Editing a nanobody against a medusavirus phosphatase

The target is the dual specificity phosphatase of Acanthamoeba castellanii medusavirus.

Target sequence: MADCIADLVAPGLYLGNIKALAALVSCESEEQSSWCVVSVLDDIDRHGLQMPRYVHGHHHITIRDAPGDDLSRHFAHAHEFIKKSLEQDKTVLVHCMAGISRSASIVAAHLMLERKIGRDEALAIVKRARPIAGPNHGFRKQLKELEGLIFAK

Starting nanobody, numbered sequentially along the chain: QVQLQESGGGLVQPGGSLRLSCAASGLTSKTNVMSWYRQAPGKERELVATTFSVLPLIQYADSVKGRFTISRDNAKNTVSLQMNSLKPEDTAVYYCNLEVLRLVRSTNYWGQGTQVTVSS

Every structure here was computed, and every verdict on binding comes from a predicted interface score rather than a measurement.

Trial 1 was L55->R in the nanobody's CDR2, where the leucine lay against target I18 and A22. Predicted affinity was much lower, and the nanobody could no longer be placed reliably. A charged side chain probably suited that nonpolar helix surface poorly.

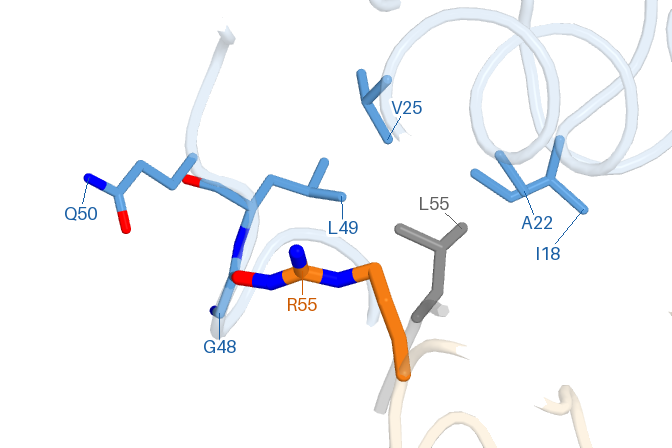
L55->R near target I18, A22 and L49, with the old side chain gray, the new one orange and target residues blue. Dashes in these pictures mark polar contacts in a single prediction; a bond that most other predictions lack is treated as absent in the text.

Trial 2, L57->S, changed another CDR2 leucine touching target I18. The modelled interface deteriorated sharply, leaving no dependable pose. Small, polar serine presumably could not cover I18 as leucine had.

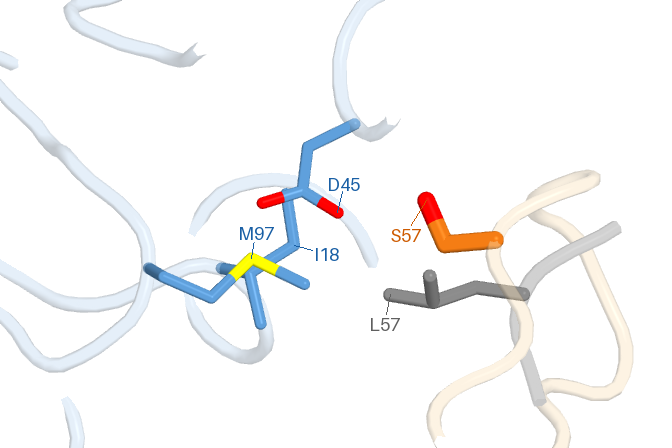
L57->S with target I18, D45 and M97.

Trial 3 combined Q59->G in CDR2 with V104->D in CDR3. Q59 had grazed target M97, while V104 contacted target A6 and Y14 and made backbone hydrogen bonds with I5 and A6. The pair was predicted to be damaging, and the binding geometry became uncertain. Burying aspartate's charge is a plausible cause, though the glycine may have contributed.

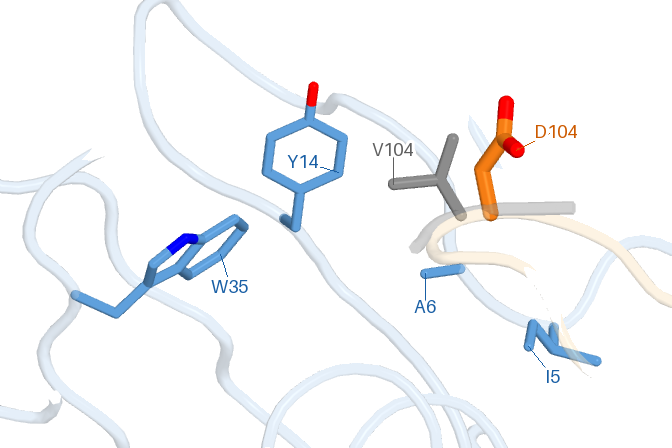
V104->D with target I5, A6, Y14 and W35.

In trial 4, S106->Y replaced a CDR3 serine whose backbone hydrogen-bonded to that of target D3. The design was far inferior by the score and lacked a convincing pose. Tyrosine has the same backbone groups, so its bulk was the likelier problem.

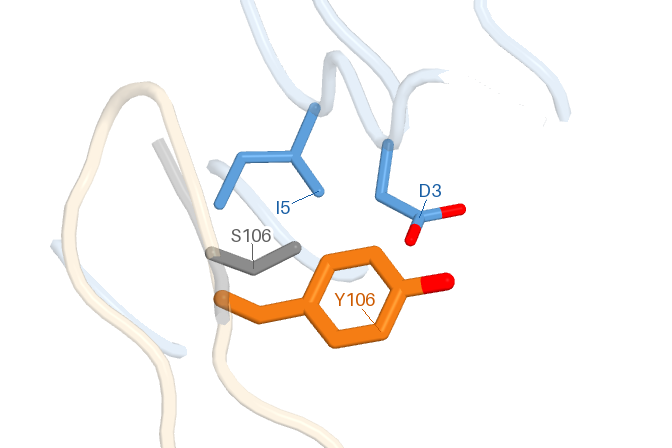
S106->Y beside target D3 and I5.

Trial 5 was T31->Y in CDR1, where threonine touched target S26 and hydrogen-bonded to it. Predicted affinity came out much lower. No reliable arrangement emerged, perhaps because the ring could not fit against the target helix.

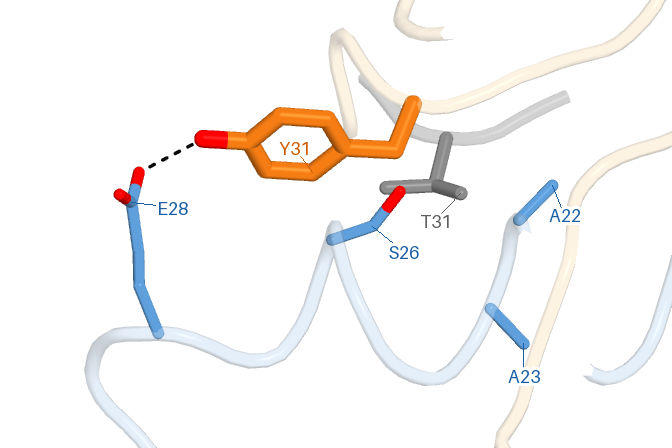
T31->Y with target A22, A23, S26 and E28.

Trial 6 made V104->L, at the valine resting on target A6 and Y14. This was predicted to be tolerated, with essentially no change. Leucine lost the side-chain contact with A6 but kept Y14 and the backbone bonds to I5 and A6, which apparently sufficed. The starting design remained the parent sequence, the best so far and the basis for further edits.

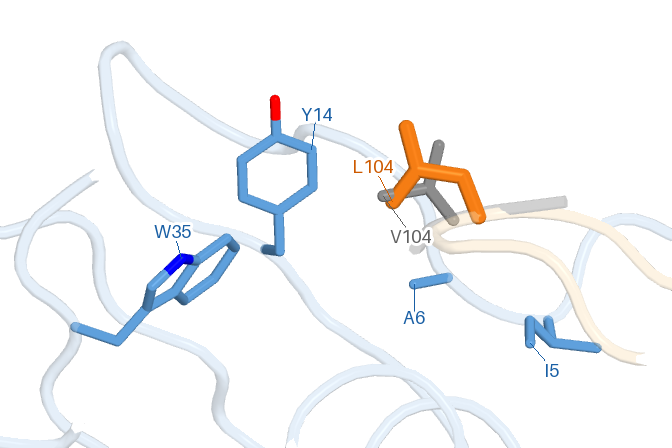
V104->L with target I5, A6, Y14 and W35.

Trial 7 paired V104->P, at that same valine, with R105->T, whose arginine lay against target C4. The modelled interface improved, and both edits entered the parent sequence. P104 retained valine's contacts, including backbone bonding, although proline can only accept such bonds. T105 brushed target D3, C4 and I5, and the nanobody's L103 gained contacts with target I5 and A20. Proline may have stiffened the loop in a useful shape, but its effect could not be separated from threonine's.

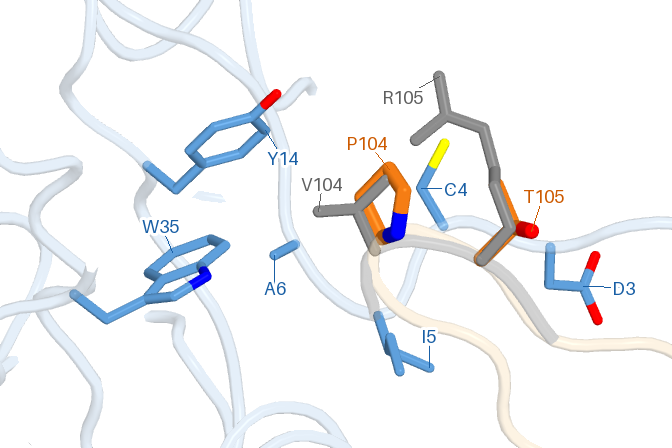
V104->P and R105->T with target D3, C4, I5, A6 and Y14.

Trial 8, T31->V, replaced the threonine hydrogen-bonded to target S26. Predicted affinity was about unchanged, and the parent sequence kept T31. Valine still touched S26 without the bond, while nanobody V33 lost target K19 and nanobody N108 lost a backbone bond to target M1. Taken with the tyrosine result, this suggested that compact shape mattered more here than the hydroxyl.

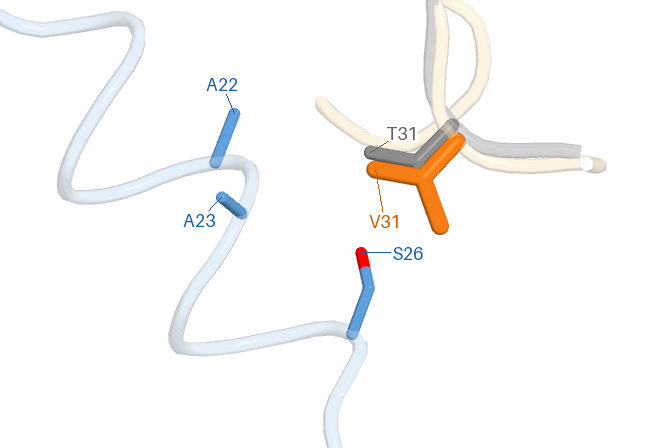
T31->V with target A22, A23 and S26.

Trial 9 brought P104->F and T105->S. The proline had contacted target A6 and Y14 and bonded to the backbone of I5 and A6, and the threonine had lightly touched D3 through I5. By the score, the result was inferior. F104 reached target W35 but lost the backbone bonds, S105 only skimmed I5, and nanobody L103 lost target I5 and A20. The ring may have pushed the loop out of register, although serine could share the blame.

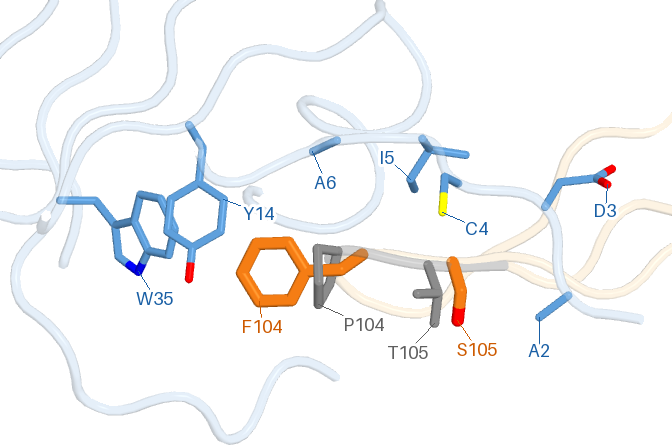
P104->F and T105->S with target I5, A6, Y14 and W35.

Trial 10 was P56->K, at a CDR2 proline resting against target L49. Predicted affinity was higher, so lysine joined the parent sequence. K56 lay along target Q50, and neighboring nanobody L55 gained a backbone hydrogen bond to Q50. No salt bridge appeared, so the benefit may have come from freeing the backbone of proline's constraint.

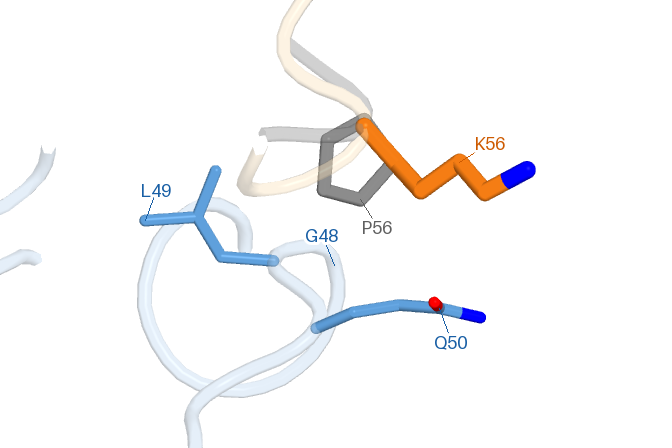
P56->K with target G48, L49 and Q50.

Trial 11 combined L57->I and Q59->I. The leucine had contacted target I18 and L49, and the glutamine had just reached M97. The modelled interface deteriorated. I57 kept I18 but traded L49 for G48, I59 sat more firmly on M97, and nanobody L55 lost its backbone bond to Q50. Branching close to the backbone, at either position, may have shifted CDR2.

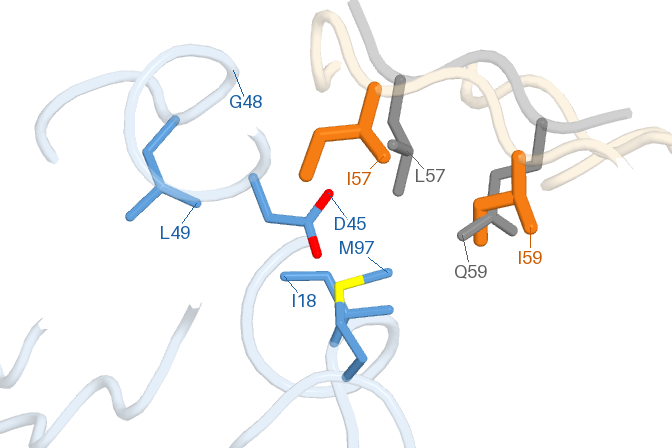
L57->I and Q59->I with target I18, G48, L49 and M97.

In trial 12, L101->G removed a CDR3 side chain lying on target K19 and A23. The edit was predicted to be severely damaging. Glycine made only glancing contact with target I5 and A23, and nanobody T31 lost its hydrogen bond to S26. Contacts gained elsewhere did not compensate, probably because glycine left a gap and loosened the loop.

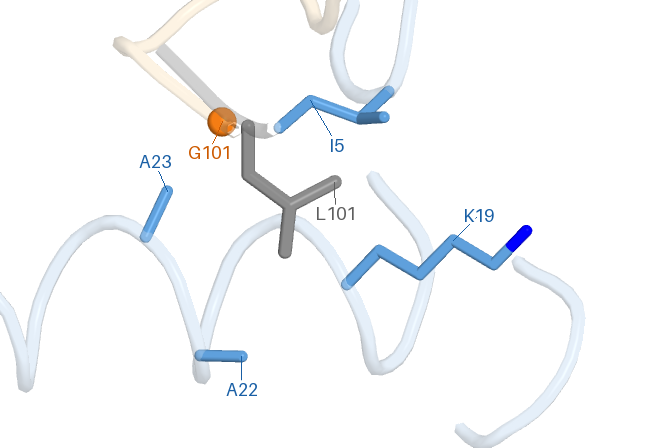
L101->G with target I5, K19, A22 and A23.

Trial 13 made L55->V and L103->S. L55 had touched target I18, L21 and A22 and bonded to the Q50 backbone, while L103 in CDR3 had nestled among I5, A20, L24 and W35. Predicted affinity was far lower, with no trustworthy pose. Both edits removed hydrophobic bulk, and either could have been responsible.

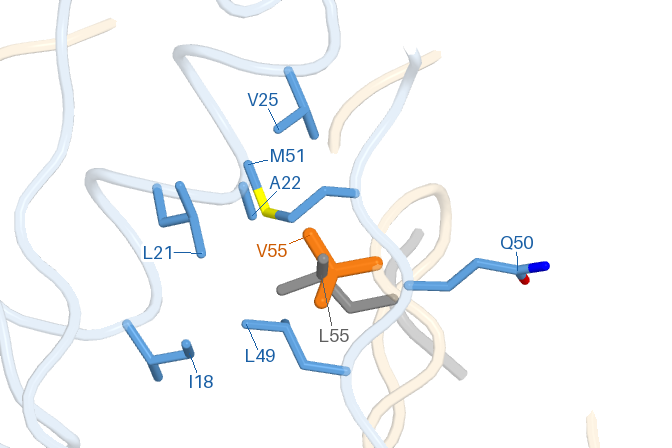
L55->V with target I18, L21, A22 and Q50.

Trial 14 paired K56->R, at the lysine alongside target Q50, with L103->F, at the leucine among target I5, A20, L24 and W35. The combination was predicted to be advantageous and became the parent sequence. R56 stayed on Q50. F103 gave up I5, kept the other contacts and added A6, Y14, A23 and L93. Better filling of this hydrophobic pocket seemed the likely reason, though arginine's share was unknown.

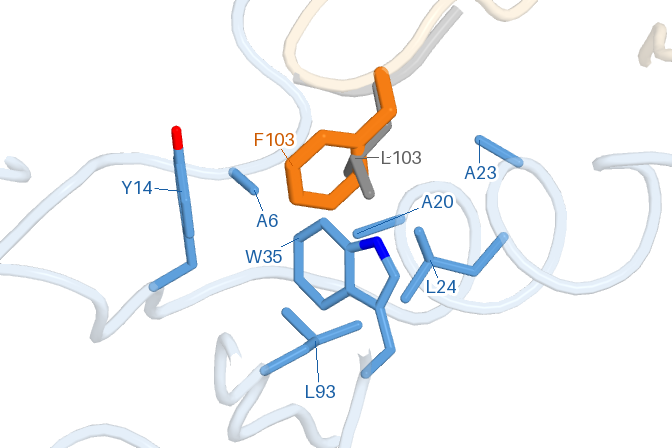
L103->F with target Y14, A20, L24, W35 and L93.

Trial 15 introduced L101->Y and T105->L, where the leucine had touched target K19 and the threonine D3 and C4. The design was markedly inferior by the score. Y101 kept K19 and added I5, A22 and A23, while L105 touched A2 and C4. These broader contacts did not explain the loss, and neither edit was tested alone.

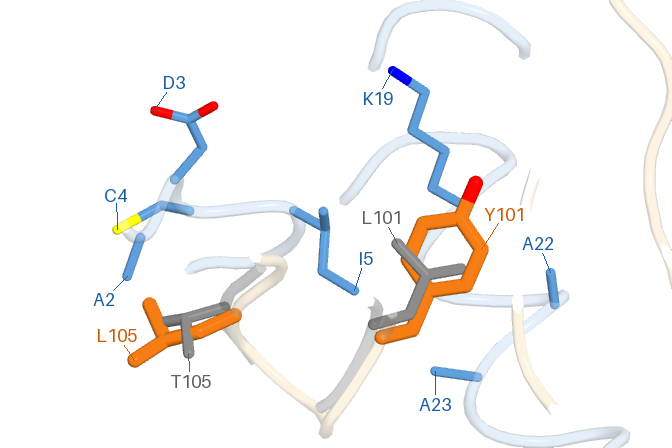
L101->Y and T105->L with target A2, C4, K19 and A23.

Trial 16 was F103->I, at the ring enclosed by target residues including Y14, L24, W35 and L93. Predicted affinity was lower. Isoleucine retained only W35, and nanobody L55 lost target L21 and its Q50 bond while gaining M51. This single edit supported the idea that the pocket needed the ring's size and reach.

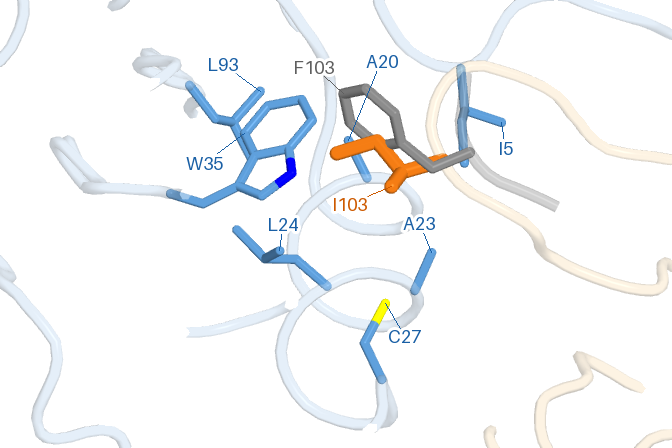
F103->I with target A20, L24, W35 and L93.

The best design overall came from trial 14. It carried P56->R, L103->F, V104->P and R105->T, had a confidently modelled interface and was far superior to the start by the score.

Final sequence: QVQLQESGGGLVQPGGSLRLSCAASGLTSKTNVMSWYRQAPGKERELVATTFSVLRLIQYADSVKGRFTISRDNAKNTVSLQMNSLKPEDTAVYYCNLEVLRFPTSTNYWGQGTQVTVSS

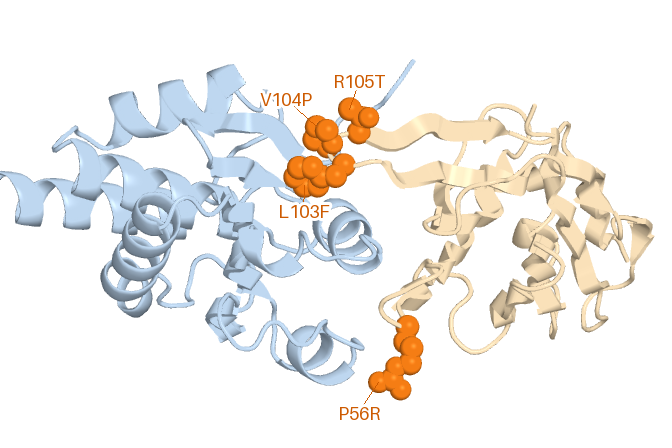
The final complex, with the target pale blue, the nanobody pale orange and side chains that differ from the start as orange spheres.

For this target, the predictions favored hydrophobic coverage of the helix around I18 and A22 by nanobody F52, V54, L55 and L57, and an aromatic ring at 103 in the pocket lined by target Y14, L24, W35 and L93. Target K19 was met by nanobody L101 and a salt bridge from E99, though E99, F52 and V54 were never varied.

They also favored backbone pairing of CDR3 with target D3, I5 and A6, with a modest nonpolar residue at 104 (proline, alongside T105) and serine at 106. Position 31 suited a compact side chain, and 56 a flexible one such as lysine or arginine beside target Q50. The changes to avoid, by these predictions, were arginine at 55, shrinking 57, 101 or 103, and tyrosine at 31 or 106. Aspartate or phenylalanine at 104 and tyrosine at 101 were also suspect, though each was seen only with another edit.